The starting design is a nanobody (VHH) modelled against a bacterial MerR family transcriptional regulator. All structures here are predicted, and every verdict on binding is computed from them rather than measured.

Target sequence: MRGKRFLLARIREEEERQLALGELARLAETTEAMVREYCEMGLLGEEVREIGPDIRFDEGALFLVRRIEQLRIEYGVSASGAGLVLDLAARVEELEQEIRSLREALGR

Starting design: EVQLVESGGGLVQAGESLRLSCAASGSLFGVRSMGWYRQPPGKQREGVAAILSSGVKLYAESVKGRFAISKANAKNTVYLQMNSLRPEDTAVYYCKVTIGVRDYWGQGTQVTVSS

Here is the predicted structure of the unmutated complex.
Amino acid sequence: MRGKRFLLARIREEEERQLALGELARLAETTEAMVREYCEMGLLGEEVREIGPDIRFDEGALFLVRRIEQLRIEYGVSASGAGLVLDLAARVEELEQEIRSLREALGR
Amino acid sequence: EVQLVESGGGLVQAGESLRLSCAASGSLFGVRSMGWYRQPPGKQREGVAAILSSGVKLYAESVKGRFAISKANAKNTVYLQMNSLRPEDTAVYYCKVTIGVRDYWGQGTQVTVSS
């Protein structure tokens, strides 16, 4: 069951659902005002302004908004604080991947 | 310094597909986003699609369901798959890479869609 579910998700990747802002907010169980605030703060990328007001988001944006909401609600951080935590977490993951790659090159 | 090499443009008929590629090289540490912009004849440049370092993908409403952005991390290459092309998609397409607060632009590749 799990493998079949992941396969279907991979098959749909090139035709991935593209969400309007209201749909994103609804699926993330938050408000359009909150998602708009995240966009204005650059948490969903500064490219939002460059693409325009009727921008569409992929499902990756949904996961990101849910993570921001989780950090705000469960840990009491501000929206900007949540952004910083997520940036740092992404950097740690990148460095861990680099470490694994170097270890493989060294035979460890 | 950052260098961007775009390819994949050309002349196609309405309804056909093209795939644009943008290979980035140079000092790529700290890339925040990679994306595609286009300038139709006689109009201002407009954003088409972007992929953020977080993996989030953004699209203009005008290309919804027809275009898909993707990234090959091992090659530092971003792609734009353009399906169901229309004459309105005719433009010079530019790749942009953002590192920190700086934007780097490709030279542009022409896409022409005939009816």
């Amino acid at each position: 069951m799990r493998g079949k579910r992941f396969l279907l998700a991979r098959i749909r990747e090139e035709e991935e659902r593209q969400l309007a802002l209201g749909e994103l907010a609804r699926l993330a169980e938050t408000t359009e005002a909150m998602v708009r605030e995240y966009c204005e703060m650059g948490l969903l990328g500064e490219e939002v302004r460059e693409i325009g007001p009727d921008i569409r988001f992929d499902e990756g944006a949904l996961f990101l908004v849910r993570r921001i909401e989780q950090l705000r609600i469960e840990y009491g951080v501000s929206a900007s604080g949540a952004g910083l935590v997520l940036d740092l977490a992404a950097r740690v993951e990148e460095l861990e991947q680099e470490i694994r790659s170097l270890r493989e090159a060294l035979g460890r | 310094e950052v260098q961007l090499v775009e390819s994949g443009g050309g002349l196609v008929q309405a309804g056909e597909s093209l795939r644009l590629s943008c290979a980035a090289s140079g000092s790529l540490f700290g890339v925040r986003s990679m994306g595609w912009y286009r300038q139709p004849p006689g109009k201002q440049r407009e954003g088409v699609a972007a992929i953020l370092s977080s993996g989030v993908k953004l699209y203009a409403e005008s290309v919804k369901g027809r275009f898909a952005i993707s990234k090959a991390n091992a090659k530092n290459t971003v792609y734009l798959q353009m399906n169901s092309l229309r004459p309105e998609d005719t433009a010079v397409y530019y790749c942009k890479v953002t590192i920190g607060v700086r934007d780097y632009w490709g030279q542009g590749t022409q896409v022409t869609v005939s009816s």

Numbering runs sequentially along each chain and follows no antibody scheme. The binder's CDR2 lies along a target loop, with Lys57 and Tyr59 pairing backbone to backbone with target Asp58 and Arg56. Between them, binder Leu58 nestles among target Glu47, Val48, Ile55 and Phe57. On an adjoining acidic helix, target Glu47 hydrogen-bonds to binder Ser33, while target Glu50 meets binder Tyr37 and Lys96.

Each candidate is made by mutating the current lead, initially this starting design.

## Candidate 1: Phe29Tyr/Ser54Lys/Lys57Thr

Phe29 in CDR1 rests against target Arg91. In CDR2, Ser54 has no regular partner and Lys57 bonds through its backbone to target Asp58. Basically, Phe29Tyr/Ser54Lys/Lys57Thr pushes predicted binding sharply downward. The candidate cannot be placed reliably on the target, so there are no contacts to explain the drop, and no single mutation can be blamed.

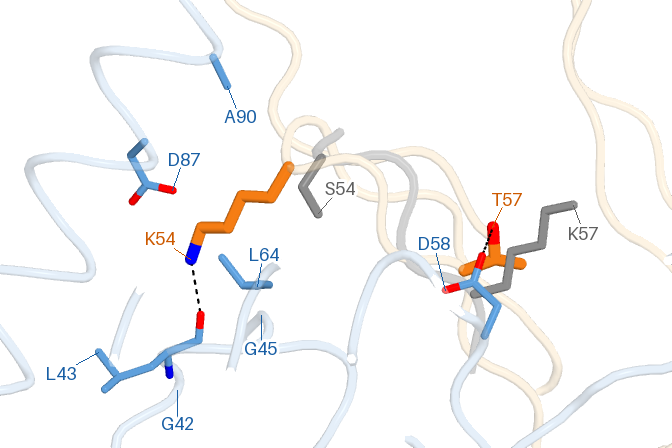
Lys57Thr and Ser54Lys with target residues including Gly45, Asp58 and Asp87; old side chains are gray, new ones orange and target residues blue. The close-ups each come from a single predicted structure, whose polar contacts are dashed; some don't hold up in repeat predictions, and the text doesn't count them.

## Candidate 2: Lys96Arg

Lys96 in CDR3 forms a salt bridge with target Glu50. For the binder carrying Lys96Arg, the modelled association is disfavored relative to the current lead. Arginine keeps the salt bridge, but binder Tyr37 stops packing against target Glu50, and binder Asp103 is no longer near that glutamate. The bulkier charged group probably rearranges a site that lysine fits well.

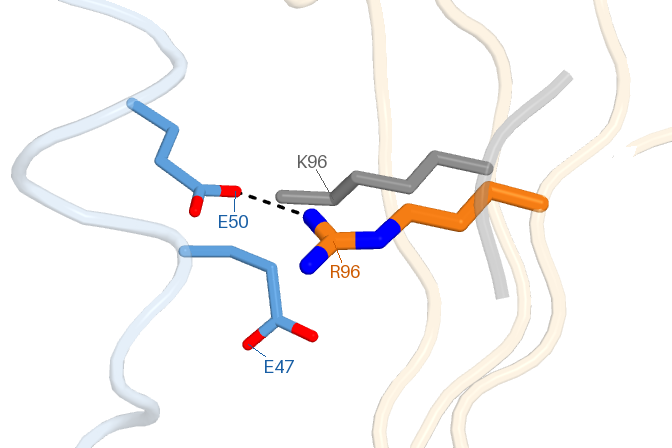
Lys96Arg with target Glu47 and Glu50.

## Candidate 3: Ser33Lys/Leu58Thr/Thr98Leu

Ser33 in CDR1 hydrogen-bonds to target Glu47, which Thr98 in CDR3 only grazes. Leu58 lies against target Glu47, Val48, Ile55 and Phe57. With the current lead as the baseline, Ser33Lys/Leu58Thr/Thr98Leu greatly lowers predicted affinity. No dependable binding arrangement emerges. A short, polar threonine could leave the largely hydrophobic patch poorly covered, though the other mutations may matter as much.

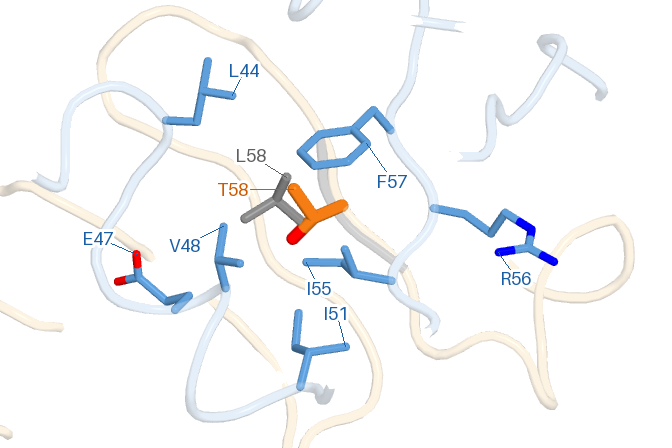
Leu58Thr, overlaid on the earlier design's pose, with target residues including Glu47, Val48, Ile55 and Phe57.

## Candidate 4: Val56Ile

Val56 in CDR2 leans on Gly60, Ala61 and Leu64 in a target helix. Versus the current lead, Val56Ile is predicted to bind about equally well. Isoleucine touches the same residues, which suggests that its extra carbon fits but finds little more to cover. Valine stays.

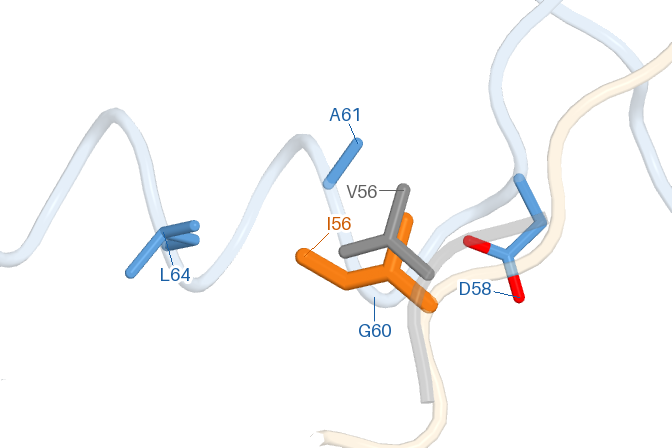
Val56Ile with target Asp58, Gly60, Ala61 and Leu64.

## Candidate 5: Ser33Ala

Binder Ser33 offers a hydrogen bond to target Glu47. Basically, Ser33Ala leaves computed binding about where it was. Alanine gives up the bond and rests against the same glutamate. The hydroxyl may be worth little because water can satisfy the carboxylate just as well. The mutation is not kept.

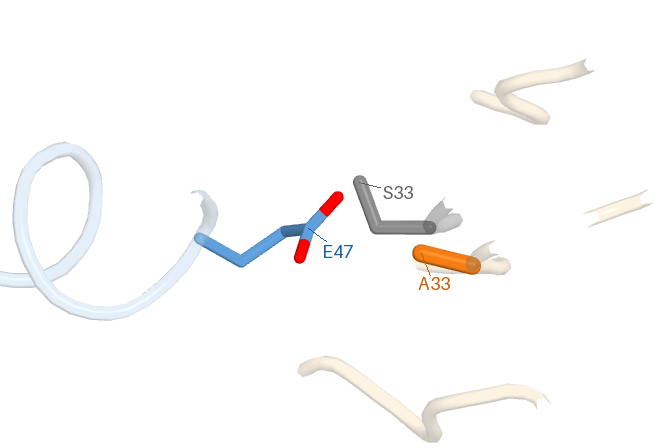
Ser33Ala with target Glu47.

## Candidate 6: Ala50Gln/Lys96Gly

Ala50 in CDR2 sits against target Glu47, and binder Lys96 pairs with target Glu50. For the binder carrying Ala50Gln/Lys96Gly, the predicted association is strongly disfavored relative to the current lead. Its position on the target is too uncertain to read contacts from. Glycine cannot supply the salt bridge and glutamine may crowd the acidic helix, but this candidate does not separate the effects.

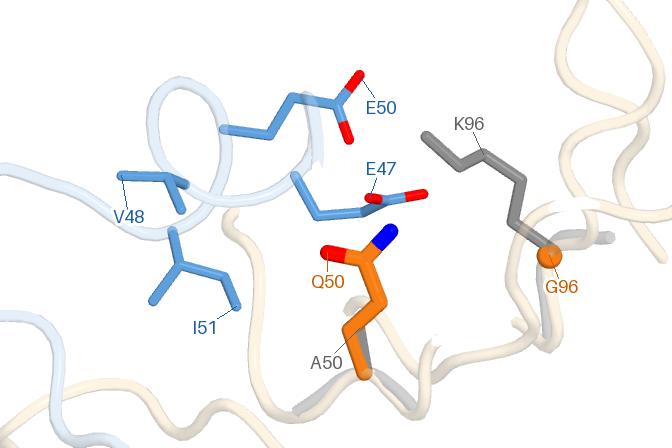
Ala50Gln and Lys96Gly, overlaid on the earlier design's pose, with target Glu47, Val48, Glu50 and Ile51.

## Candidate 7: Ser54Gly/Lys57Asn

Binder Ser54 makes no lasting contact, while Lys57 packs and hydrogen-bonds against target Asp58. Taking the current lead as the baseline, Ser54Gly/Lys57Asn lowers expected affinity by a wide margin. The prediction settles on no trustworthy placement. Glycine and asparagine both favor unusual backbone turns, so an altered CDR2 shape is one possible cause.

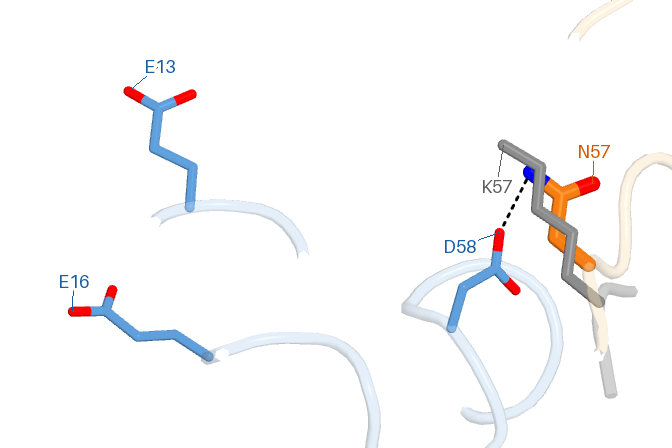
Lys57Asn with target Glu13, Glu16 and Asp58.

## Candidate 8: Thr98Arg

Thr98 in CDR3 makes only glancing contact with target Glu47. Versus the current lead, Thr98Arg is predicted to bind better. Arginine forms salt bridges with target Glu46, Glu47 and Glu50. Its length and broad, positively charged tip likely let it engage an acidic surface that threonine hardly reaches. This candidate becomes the current lead.

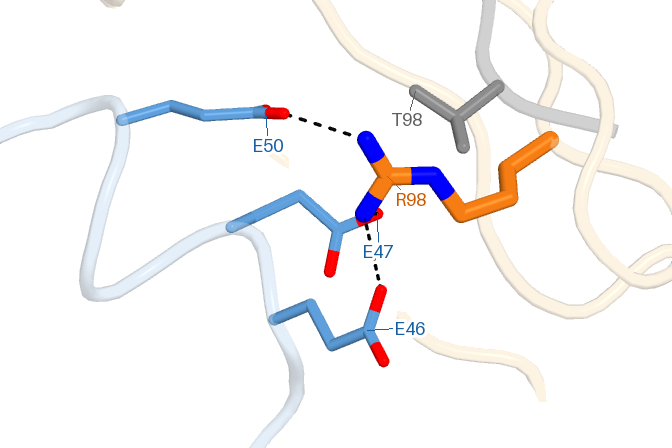
Thr98Arg with target Glu46, Glu47 and Glu50.

## Candidate 9: Phe29Gln/Arg98Ile

In the current lead, Phe29 lies against target Leu95 and Arg98 bridges the target's glutamate cluster. Basically, Phe29Gln/Arg98Ile pushes modelled binding far downward. Gln29 finds no stable partner, Ile98 merely brushes target Glu46 and Glu47, and binder Val56 loses touch with target Leu64. Given what arginine adds on its own, the missing salt bridges are a likely cause, although Phe29Gln may contribute.

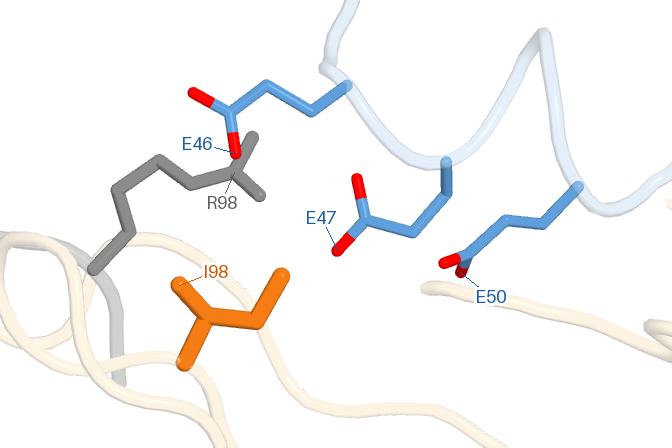
Arg98Ile with target Glu46, Glu47 and Glu50.

## Candidate 10: Leu28Arg/Ala50Met/Arg98Gln

Leu28 in CDR1 has no consistent target contact, Ala50 touches target Glu47, and Arg98 pairs with target Glu46, Glu47 and Glu50. For the binder carrying Leu28Arg/Ala50Met/Arg98Gln, the computed association is heavily disfavored relative to the current lead. No well-defined complex results. Removing a positive charge and adding bulk beside the acidic helix could each hurt, but their shares are unknown.

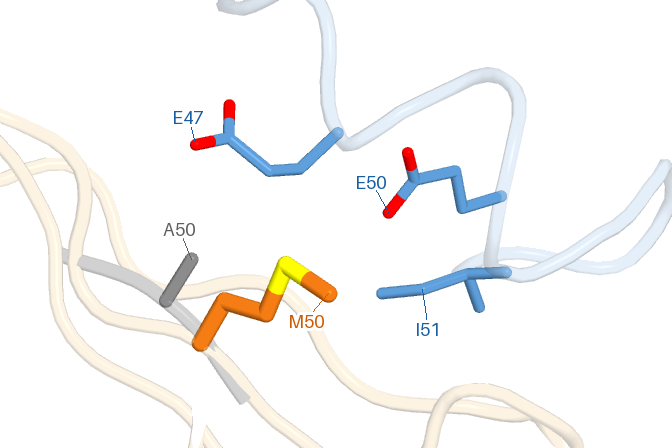
Ala50Met with target Glu47, Glu50 and Ile51.

## Candidate 11: Phe29Ala/Val31Leu/Arg102Asn

Binder Phe29 touches target Leu95, whereas Val31 in CDR1 and Arg102 in CDR3 have no regular partners. With the current lead as the baseline, Phe29Ala/Val31Leu/Arg102Asn raises predicted affinity.

None of the new side chains holds a contact with the target, and the gains appear in the framework. Binder Glu61 adds a backbone pairing with target Asp54 and packing against target Arg56, while the backbone of binder Phe67 regains a hydrogen bond to target Gln18 that the starting design also makes. The binder may be seating itself a little differently, but local contacts do not explain the result or single out a mutation. All three are carried forward.

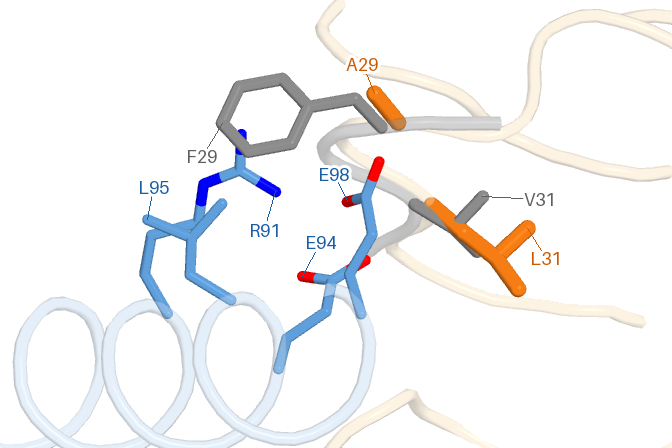
Phe29Ala and Val31Leu with target Arg91, Glu94, Leu95 and Glu98.

## Candidate 12: Leu52Val/Lys57Ser

In CDR2, Leu52 covers target Gly45, and Lys57 holds target Asp58 through packing and backbone hydrogen bonds. Versus the current lead, Leu52Val/Lys57Ser is expected to bind better.

Val52 still covers the glycine, and Ser57 keeps the backbone bonds while adding a side-chain hydrogen bond to target Asp58. Binder Leu58 now also reaches target Ile51, though binder Val56 leaves target Gly60 and binder Glu61 loses its backbone pairing with target Asp54. A short hydroxyl side chain plausibly suits the nearby carboxylate, and the smaller valine may help CDR2 settle. Both mutations enter the current lead.

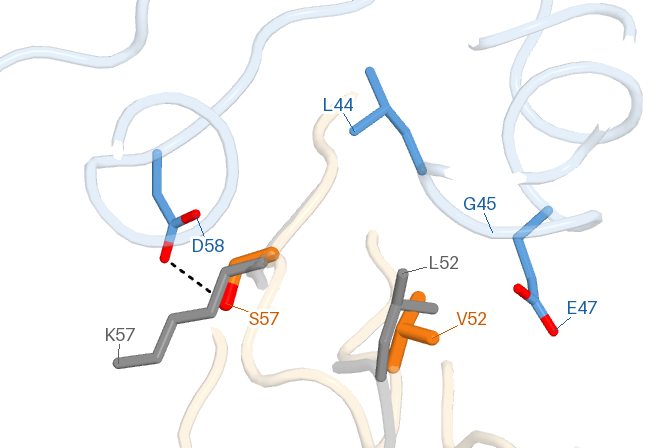
Lys57Ser and Leu52Val with target Leu44, Gly45, Glu47 and Asp58.

## Candidate 13: Ser33Ala

In the updated lead, Ser33 still hydrogen-bonds to target Glu47. Basically, Ser33Ala pushes predicted binding neither up nor down to any clear degree. Alanine again rests on the glutamate, and binder Leu58 slips away from target Ile51. Neither that contact nor the hydrogen bond seems decisive. Serine is retained.

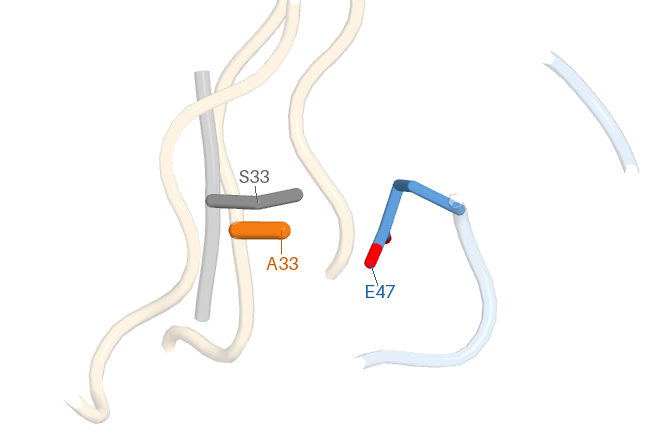
Ser33Ala beside target Glu47.

## Candidate 14: Ser33Ala/Tyr59Ser

Binder Ser33 bonds to target Glu47, while Tyr59 lies against target Gln18 and pairs its backbone with target Arg56. For the binder carrying Ser33Ala/Tyr59Ser, the modelled association is disfavored relative to the current lead.

Ala33 touches the glutamate as before. Ser59 preserves the backbone pairing but loses the packing against target Gln18, and binder Glu61 recovers its backbone bond to target Asp54. Since Ser33Ala alone is about neutral in this lead, loss of the aromatic ring is the likelier cause.

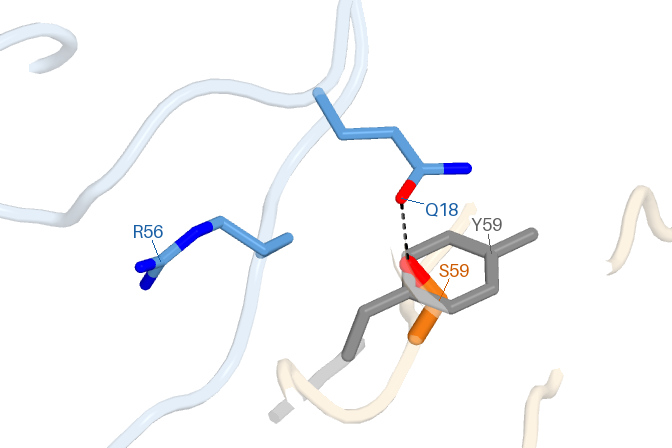
Tyr59Ser with target Gln18 and Arg56.

## Candidate 15: Ala50Gln

The small side chain of binder Ala50 sits against target Glu47. With the current lead as the baseline, Ala50Gln lowers computed affinity severely. Glutamine touches the same residue, so the contacts alone do not explain the loss. There is probably too little room for a longer, polar side chain, which would also fit Candidates 6 and 10. Alanine stays.

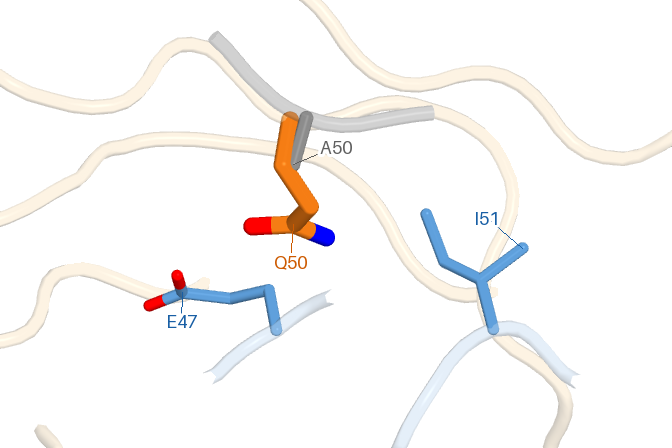
Ala50Gln with target Glu47 and Ile51.

## Candidate 16: Ser57Leu

Binder Ser57 engages target Asp58 with both its backbone and its hydroxyl. Versus the current lead, Ser57Leu is predicted to bind worse. Leucine maintains the packing and backbone bonds but cannot make the side-chain hydrogen bond. This suggests that the hydroxyl is useful, and that a hydrophobic group is a poorer neighbor for the aspartate. Serine stays.

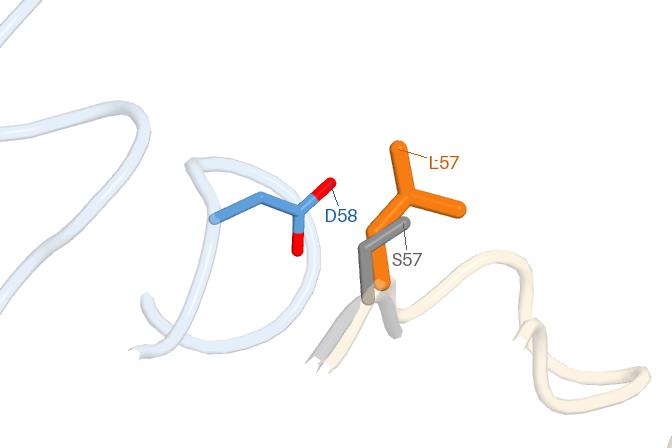
Ser57Leu with target Asp58.

## Candidate 17: Asp103Asn

Asp103 in CDR3 places a negative charge near target Glu50, which is also negative. Basically, Asp103Asn leaves expected binding about level. Asparagine removes the like-charge pairing and has no persistent target contact, while binder Arg98 trades its salt bridge to target Glu46 for simple packing. These changes may offset each other, or the repulsion may be mild to begin with. The mutation is not kept.

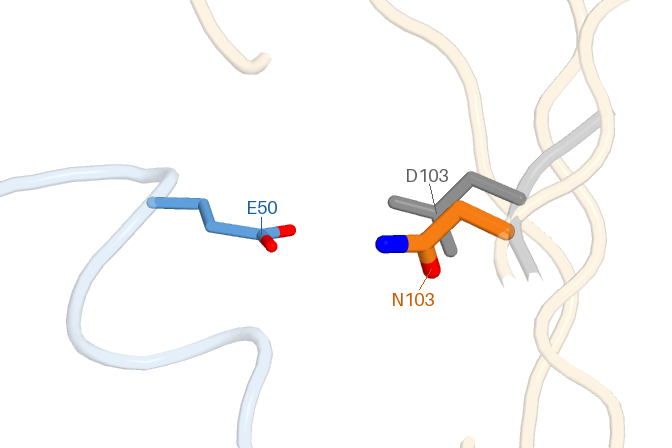
Asp103Asn with target Glu50.

## The resulting design

The best design overall is Candidate 12, which carries Phe29Ala/Val31Leu/Leu52Val/Lys57Ser/Thr98Arg/Arg102Asn. It is predicted to bind far better than the starting design, and its interface is modelled with confidence.

Final sequence: EVQLVESGGGLVQAGESLRLSCAASGSLAGLRSMGWYRQPPGKQREGVAAIVSSGVSLYAESVKGRFAISKANAKNTVYLQMNSLRPEDTAVYYCKVRIGVNDYWGQGTQVTVSS

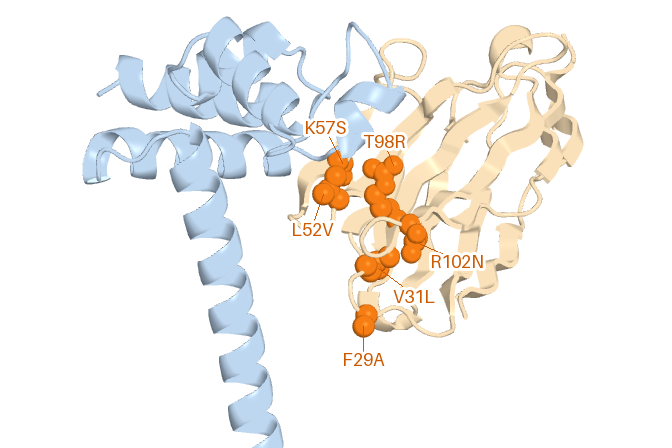
The whole final complex, with the target pale blue, the binder pale orange and side chains that differ from the start as orange spheres.

## What this target wants

The predictions favor positive charge facing the target's Glu46, Glu47 and Glu50. Arginine at binder position 98 spans that cluster, while position 96 does better with lysine than arginine, sharing target Glu50 with binder Tyr37. Beside the same helix, they favor a small residue, alanine, at binder position 50.

Along the target loop, they favor a CDR2 that pairs its backbone with target Arg56 and Asp58. The preferred binder side chains are a small hydrogen-bond donor at 57 and an aromatic ring at 59 against target Gln18. Leucine at 58 covers the hydrophobic patch, although its contribution is never tested alone. There is some latitude at binder position 33 (serine or alanine), 56 (valine or isoleucine) and 103 (aspartate or asparagine), and an aromatic residue at 29 is dispensable in at least one combination.

The changes to avoid, as far as the predictions go, are enlarging binder position 50, removing the positive charge at 96 or 98, putting a hydrophobic side chain at 57, and trimming 58 or 59 to a small polar residue. The warnings about charge removal and position 58 are less certain, because those changes appear only alongside other mutations.